Designing a minibinder against an acyl-CoA thioesterase

The target is an acyl-CoA thioesterase from Balneatrix alpica, possibly one domain of it.

Target sequence: MPRLRLTLPTLPFHSLIRVQIQDINYGNHLSNGALLNLLHELRVRWLSAGGFSEMDLGGCGMILADVAIQFRAEAFYADELEGSLGVSELDQHGCVLQYRLRRCQDQQEVALAQSSILAFDYQSRGKAPLPPAFAAYCRQFKTD

Starting binder, 86 residues: SYKITININPDTGKIRPDLELRRKLQEKYGHVQIAAIAQDGEFLILILVNGKEFEFPADEEEYVDEDGEEWIAVSAEVTPEDLENQ

Folding the sequences together gives this model.
């Protein structure tokens, strides 16, 4: 077996997500687009738990600069997935989020993902400094 | 053609996309909006905001960065024609 380690460390934020019928393509499994929507849902839940939203980080909004995914296994209708999220990097303008979706039944990793978030002022349509309250929230969820 | 890449650290699971190429594609082809770049086995998949997906055979190359960390670069060749026919 290769010695490659393909699992993330424990990510501190958790939420349970059920795969719905609208998430399924032919082949009867979670579509790639639906998986993106589940990652989006997990991110929104994490923000909401801290009193934030994608439009309001406490003085500005945010944008996604990128999303990268490694698909590991399929998920199926009515699966319960444990979604996990953590902050791997944080600077004065944004942060990097790590995500994991894992089937509750057998603990199979469905996907690993990462996204970059930038604080964004929708009025000026430009980069903004990360609000201090949000930065403090991110530090509570740092993975290293 | 363009090369798209994601870099995966096999010890930590960190994934870093090549943002320079994504930016160049969006500047030249502003109608193409990339939602995500994904690895699925031996393929890279571009997932667009409109829901379209493009699958490319990928090459993997292991390398060690300047700090001694191991990475796997997963890359594929993409042509402008691949993206214009969405």
């Amino acid at each position: 077996m290769p010695r490659l380690r393909l699992t993330l460390p424990t990510l501190p934020f958790h939420s349970l997500i059920r795969v719905q019928i609208q998430d399924i393509n032919y082949g009867n499994h979670l579509s790639n687009g639906a998986l993106l929507n589940l990652l989006h849902e997990l991110r929104v839940r994490w923000l909401s738990a801290g009193g934030f939203s994608e439009m309001d980080l406490g003085g500005c909004g945010m944008i996604l600069a990128d999303v990268a995914i490694q698909f590991r296994a399929e998920a199926f209708y009515a699966d319960e997935l444990e979604g996990s999220l953590g902050v791997s990097e944080l600077d004065q303008h944004g942060c990097v989020l790590q995500y994991r979706l894992r089937r509750c039944q057998d603990q199979q990793e469905v996907a690993l993902a990462q996204s970059s978030i930038l604080a964004f002022d929708y009025q000026s349509r430009g980069k903004a400094p990360l609000p201090p309250a949000f930065a403090a929230y991110c530090r509570q969820f740092k993975t290293d | 053609s363009y090369k798209i890449t994601i870099n995966i650290n096999p010890d930590t699971g960190k994934i870093r996309p090549d943002l320079e190429l994504r930016r160049k594609l969006q500047e030249k082809y502003g109608h193409v909006q990339i939602a995500a770049i994904a690895q699925d086995g031996e393929f890279l998949i571009l997932i667009l905001v409109n829901g379209k997906e493009f699958e490319f055979p990928a090459d993997e190359e292991e390398y060690v960065d300047e700090d001694g960390e191991e990475w796997i670069a997963v890359s594929a060749e993409v042509t402008p024609e691949d993206l214009e026919n969405q």

The site centres on the target's strand from Ala65 to Phe71, flanked by other strands, the helical residues Asn32 and Leu36, and the N-terminal loop. Binder Ile37 and Gln39 pair with that strand through backbone hydrogen bonds. All structures and binding outcomes here are computed, not measured. Each step changes the binder and is compared with the working design, the best so far.

Problem: Characterise the effect on binding of arginine 22 to serine with alanine 36 to phenylalanine.

Solution: Strongly unfavourable: predicted binding suffers, and both changes are dropped. No reliable pose emerges. Arg22 originally hydrogen-bonds to the backbone of target Ala65, while Ala36 rests against target Leu36 and Val67. Serine may be too short, or phenylalanine too bulky.

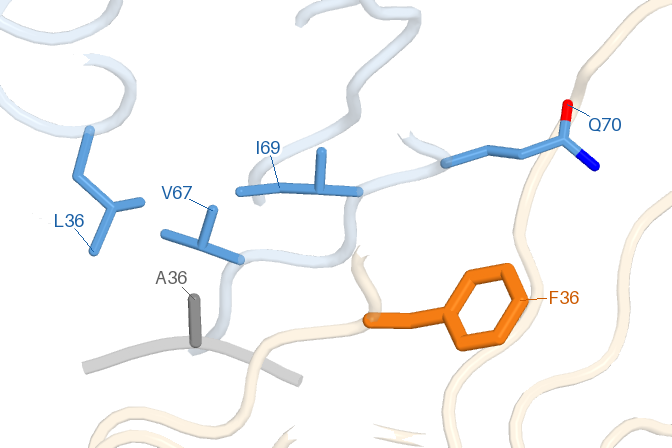
Alanine 36 to phenylalanine, overlaid on the earlier pose near target Leu36 and Val67, with the old side chain gray, the new orange and the target blue. Here and below, any dashes link polar atoms that lie close in one sampled model; the description keeps to bonds found in a majority of the models.

Problem: Describe the consequence of aspartate 11 to lysine, alanine 36 to threonine and glutamate 70 to arginine.

Solution: Decline, predicted to be large, so nothing is kept. The model cannot place this variant confidently. Asp11 only grazes target Arg5 and Thr7, and Glu70 has no stable partner, so suspicion falls on branched threonine crowding target Val67, though the added positive charge could also matter.

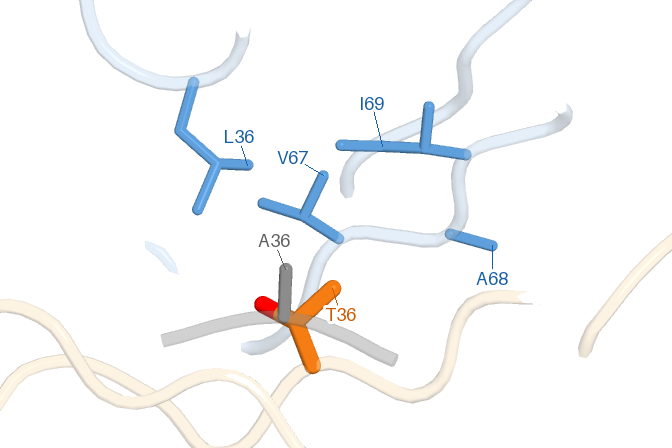
Alanine 36 to threonine beside target Leu36 and Val67.

Problem: Estimate whether isoleucine 15 to leucine with arginine 22 to tyrosine improves, impairs or maintains binding.

Solution: It likely improves binding and becomes the working design. Leu15 keeps isoleucine's contacts with target Ala68 and Ile69, adds Ala113, and packs against Gln114 in place of a backbone hydrogen bond. Tyr22 loses arginine's bond and merely brushes target Ala65, while Asp11 gains a salt bridge to target Arg5. Leucine's shape may fit better, but neither change is tested alone.

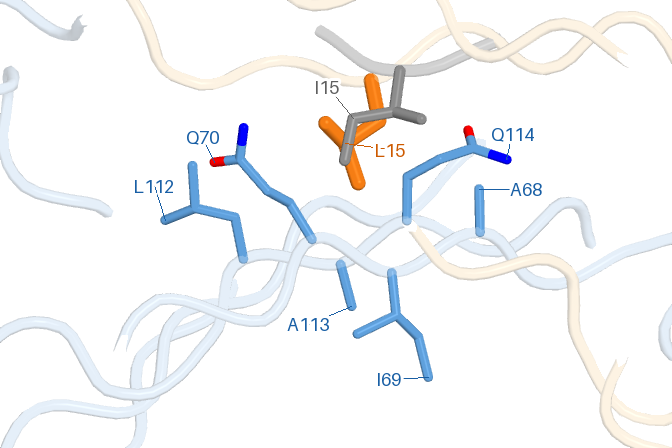
Isoleucine 15 to leucine among target Ala68, Ile69, Ala113 and Gln114.

Problem: How do lysine 14 to leucine and alanine 36 to methionine affect binding?

Solution: Very unfavourably, by prediction, and they are discarded. The pose becomes uncertain. Lys14 lies against target Gln98, and Ala36 against target Leu36, Val67 and Ile69. Every larger residue tried at binder position 36 accompanies a lost pose, suggesting little room there, although other changes are always present.

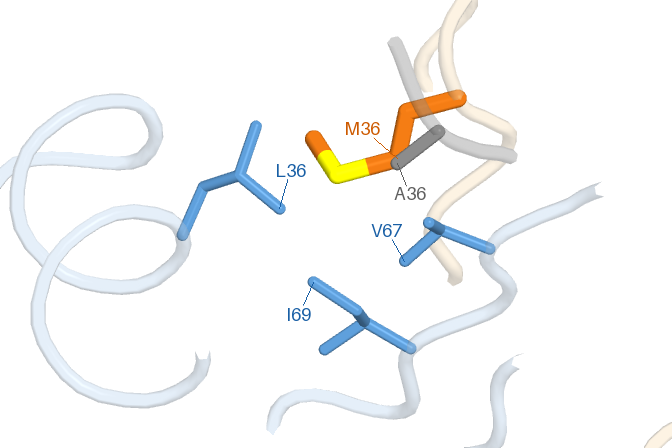
Alanine 36 to methionine near target Leu36, Val67 and Ile69.

Problem: What verdict describes glycine 13 to methionine, alanine 38 to threonine and glutamate 70 to aspartate?

Solution: Decline, a steep one in the model, leaving the working design as it is. No dependable pose is found. Gly13 skims target Leu8, Gln98 and Leu112, where methionine might not fit. Threonine adds a hydroxyl where Ala38 meets the target's hydrophobic Ile69 and Phe71, and aspartate may fall short of Glu70's salt bridge to target Arg5.

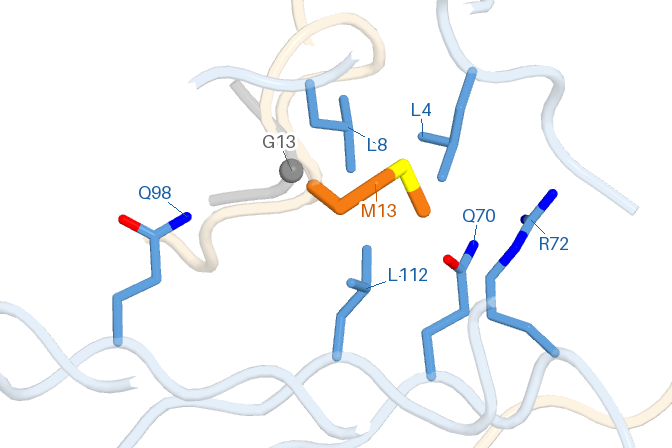
Glycine 13 to methionine, overlaid on the earlier pose near target Leu8, Gln98 and Leu112.

Problem: Do isoleucine 8 to methionine, aspartate 11 to isoleucine and isoleucine 37 to asparagine improve, impair or maintain binding?

Solution: They likely maintain it, in a different pose, and are not adopted. Position 8 moves from target Pro2 to Leu4 and Ala68, and Ile11 loses the salt bridge to target Arg5. Asn37 gives up backbone pairing with target Val67 and Ile69, instead hydrogen-bonding to Asn32 and resting on Ile69. Gains and losses appear to cancel.

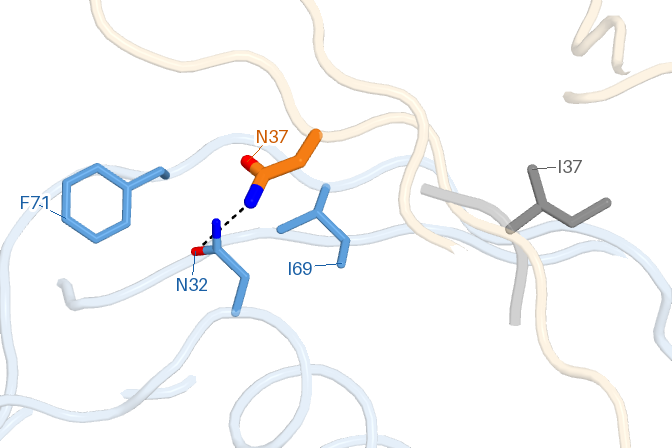
Isoleucine 37 to asparagine, with the old binder overlaid on the new pose near target Asn32 and Ile69.

Problem: Characterise the effect of threonine 12 to tryptophan with isoleucine 47 to valine.

Solution: Unfavourable: computed binding suffers badly, and neither is retained. No convincing complex forms. Thr12 shares a backbone hydrogen bond with target Arg100, and Ile47 touches target Phe71. Tryptophan could crowd the loop, while valine could leave a gap.

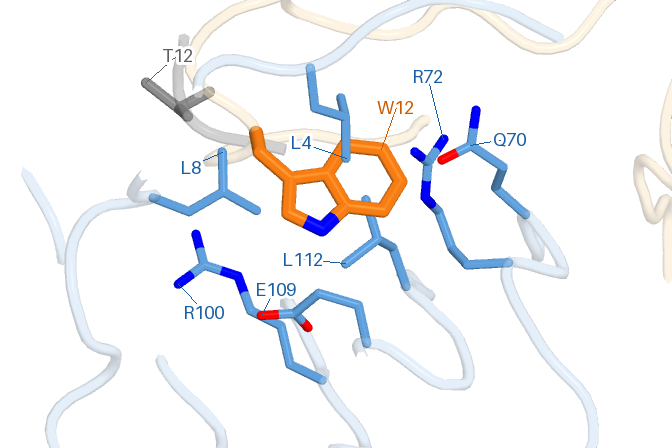
Threonine 12 to tryptophan, overlaid on the earlier pose near target Arg100 and Leu112.

Problem: Describe the consequence of lysine 14 to arginine with alanine 38 to methionine.

Solution: Improvement, as predicted, and both carry forward. Arg14 keeps lysine's contact with target Gln98, adds Ser88 and hydrogen-bonds to Thr143. Met38 still covers target Ile69 and Phe71 and now reaches Asn32. The extra reach of both plausibly outweighs the contacts lost by binder Ala36 and Ile47.

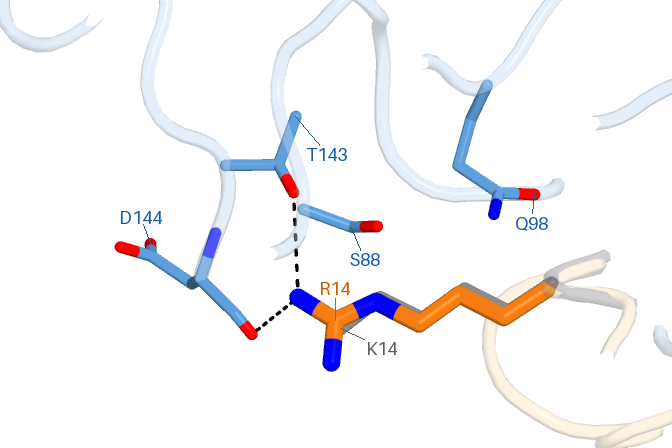
Lysine 14 to arginine near target Ser88, Gln98 and Thr143.

Problem: Estimate how binding responds to proline 17 to isoleucine, leucine 19 to lysine and aspartate 40 to glutamine.

Solution: It likely improves, and these join the working design. Ile17 keeps proline's contacts with target Asp66 and Gln114 but not Ala68. Lys19 trades leucine's packing on target Asp66 for a salt bridge to Glu89, and Gln40 stays on target Phe71. Binder Glu70 also pairs with target Arg3. Positive charge near acidic residues is a plausible benefit, though the credit cannot be divided.

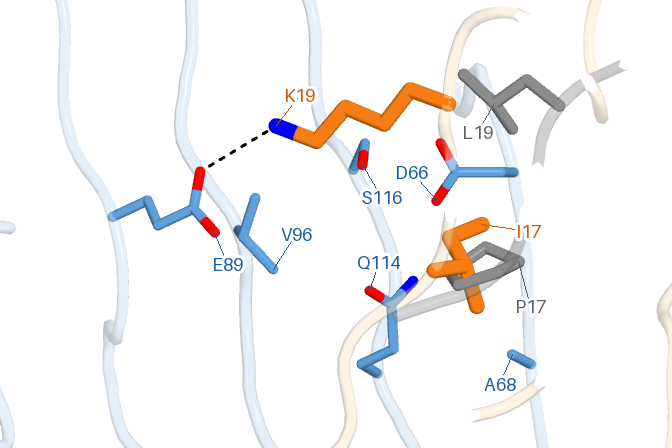
Proline 17 to isoleucine and leucine 19 to lysine near target Asp66, Glu89 and Gln114.

Problem: What is the effect of tyrosine 22 to arginine with isoleucine 72 to threonine?

Solution: Unfavourable: modelled binding suffers, so both are set aside. By now Tyr22 packs against target Asp66 and hydrogen-bonds to the Val67 backbone. Arginine instead forms a salt bridge with Asp66 and a hydrogen bond with target Ser116. Thr72 still touches target Pro2, but Ile17 leaves target Gln114. The new polar bonds apparently do not repay these losses.

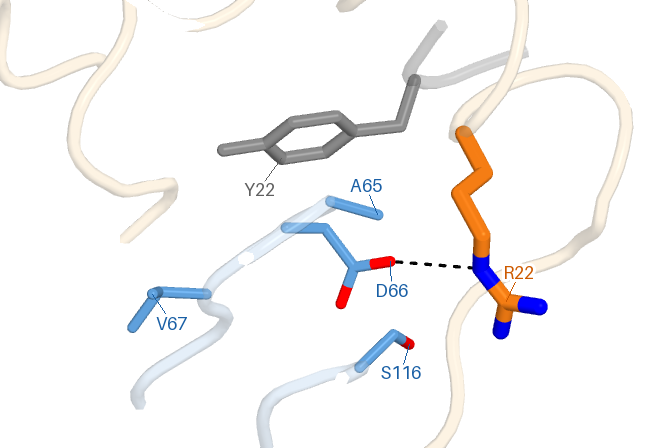
Tyrosine 22 to arginine near target Asp66, Val67 and Ser116.

Problem: Sum up aspartate 11 to histidine, arginine 14 to glutamate and lysine 19 to glutamate.

Solution: Decline, predicted to be severe, and all are rejected. Position 11 stays peripheral. Glu14 loses arginine's bond to target Thr143 and approaches Glu89, while Glu19 loses the Glu89 salt bridge and sits near target Asp66. Repulsion between like charges is the probable cause.

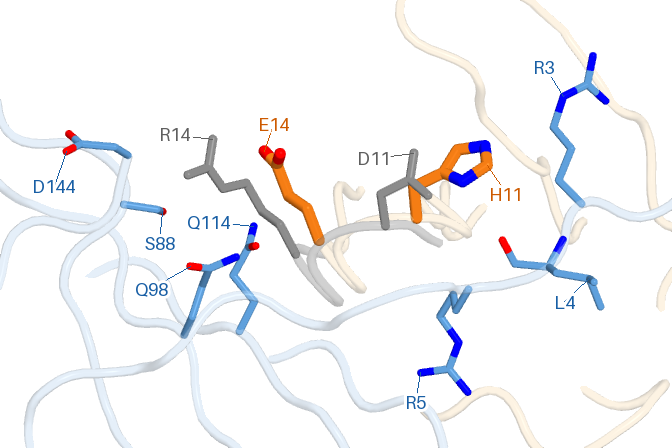
Arginine 14 to glutamate and aspartate 11 to histidine near target Arg5, Ser88 and Gln98.

Problem: Do leucine 15 to proline, glutamate 53 to aspartate and isoleucine 72 to phenylalanine help, harm or maintain binding?

Solution: They likely harm it greatly and go no further. The binder has no trustworthy pose. Leu15 now nestles among target Ile69, Gln70, Leu112, Ala113 and Gln114, with a backbone hydrogen bond to Gln98. Proline lacks an amide hydrogen and may disrupt this strand. Aspartate might also miss Glu53's bond to target Asn32, and phenylalanine might crowd target Pro2.

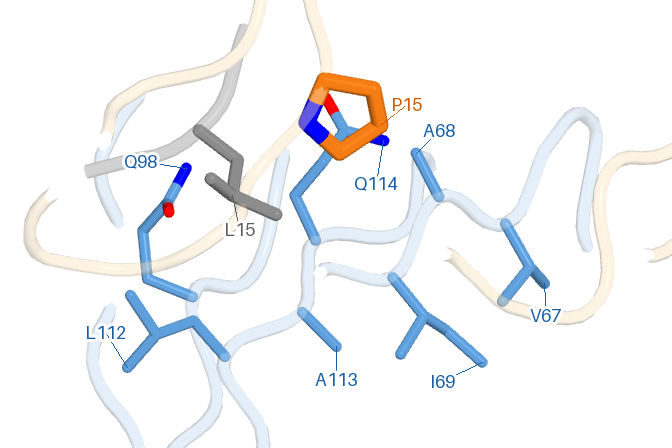
Leucine 15 to proline, overlaid on the earlier pose near target Ile69, Gln98 and Gln114.

Problem: Characterise the effect of leucine 15 to valine with glutamine 39 to glutamate.

Solution: Unfavourable: predicted binding suffers, and the working design stands. The pose shifts, and Val15 holds none of leucine's contacts steadily, perhaps being too short. Glu39 keeps backbone pairing with target Ile69 and Phe71 but exchanges glutamine's bond to Gln70 for bonds to the backbone of Arg3 and Leu4.

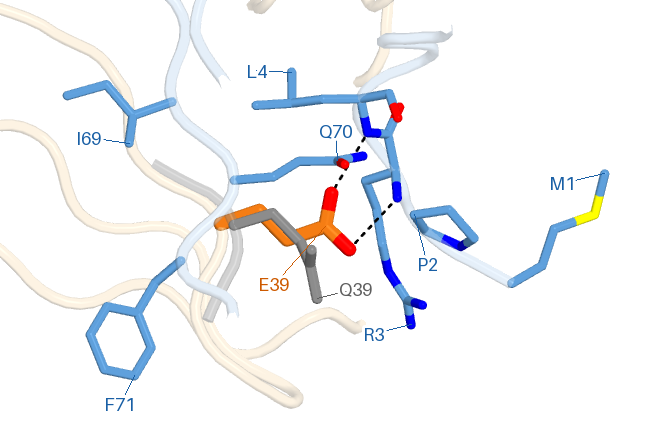
Glutamine 39 to glutamate near target Arg3, Leu4 and Gln70.

Problem: Give a verdict on the consequence of aspartate 11 to alanine, isoleucine 17 to valine and glutamate 53 to leucine.

Solution: Decline, computed to be large, and none is kept. Ala11 remains marginal. The shorter Val17 touches target Asp66 but loses Gln114, and Leu53 lies against target Asn32 without glutamate's hydrogen bond. Binder Thr12 also loses its bond to target Arg100. These losses may add up.

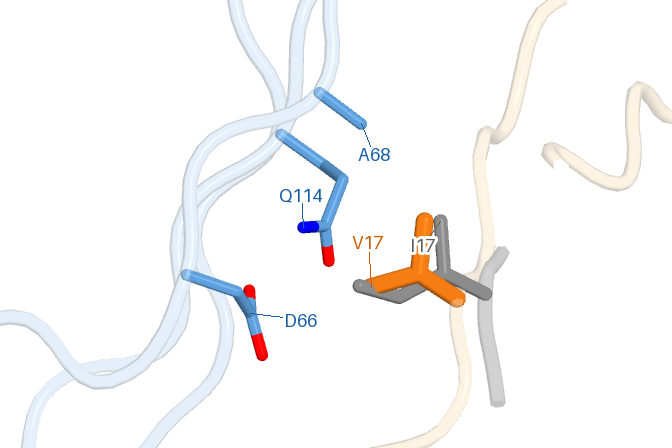
Isoleucine 17 to valine near target Asp66 and Gln114.

Problem: Estimate what leucine 15 to isoleucine, methionine 38 to glutamate and isoleucine 72 to threonine do to binding.

Solution: They likely impair it and are not taken up. Ile15 keeps much of leucine's packing but not the backbone bond to target Gln98. Glu38 loses target Asn32 and sets a charge against Ile69 and Phe71, probably a poor match. Thr72 remains on target Pro2.

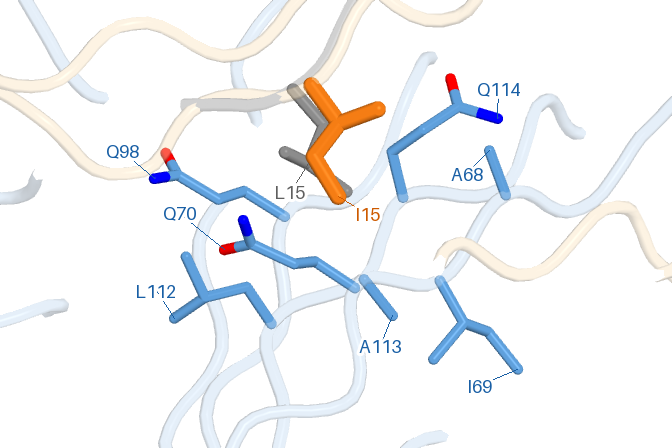
Leucine 15 to isoleucine among target Ile69, Gln98, Leu112 and Gln114.

Problem: How does tyrosine 22 to arginine with phenylalanine 54 to histidine affect binding?

Solution: Unfavourably: binding is expected to suffer, so both are dropped. Position 54 has no lasting target contact either way. Arg22 loses tyrosine's bond to target Val67, bonds to Ser116 and forms salt bridges with Asp66 and Glu89, while binder Lys19 loses Glu89 and Ile17 loses Gln114. Both returns to arginine fare worse, suggesting that it disturbs its neighbours, although neither is tested alone.

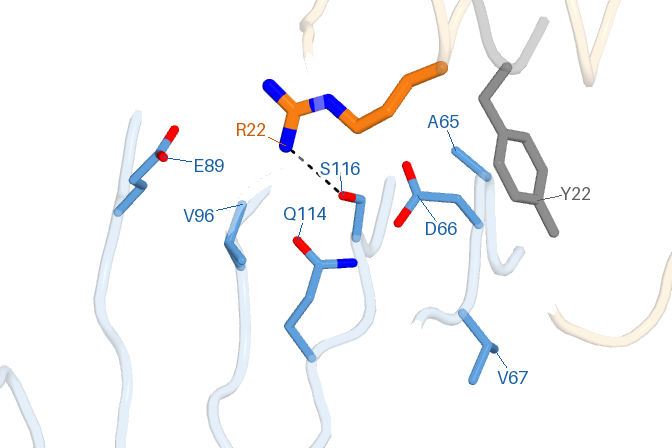
Tyrosine 22 to arginine near target Asp66, Val67, Glu89 and Ser116.

The best design carries Arg14, Leu15, Ile17, Lys19, Tyr22, Met38 and Gln40. It is predicted to bind far better than the start, with a confidently modelled interface.

Final binder: SYKITININPDTGRLRIDKELYRKLQEKYGHVQIAAIMQQGEFLILILVNGKEFEFPADEEEYVDEDGEEWIAVSAEVTPEDLENQ

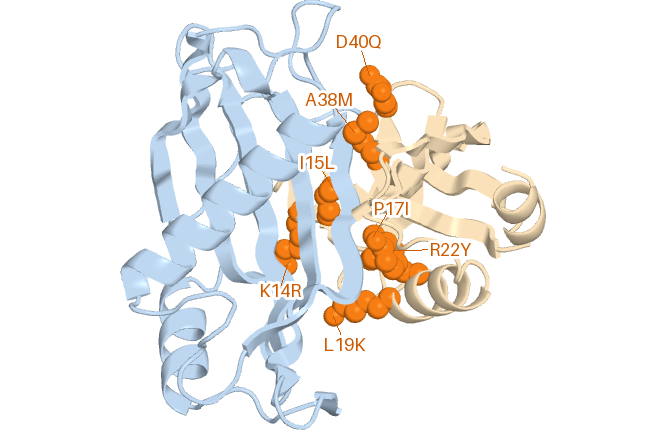
The final complex, with the target pale blue, the binder pale orange and the changed side chains as orange spheres.

The predictions favour a binder whose positions 37 and 39 pair with the target's central strand, supported by hydrophobic side chains: leucine at 15 by target Ile69 and Leu112, isoleucine at 17 reaching Gln114, and methionine at 38 over Ile69 and Phe71. They also favour arginine at 14, lysine at 19 facing target Glu89, tyrosine at 22 against Asp66, and glutamate at 53 bonding to Asn32.

Because changes come in groups, the warnings are inferences. The predictions argue against anything larger than alanine at binder position 36, bulk at 12 and 13, proline or valine at 15, and negative charge at 14, 19 or 38.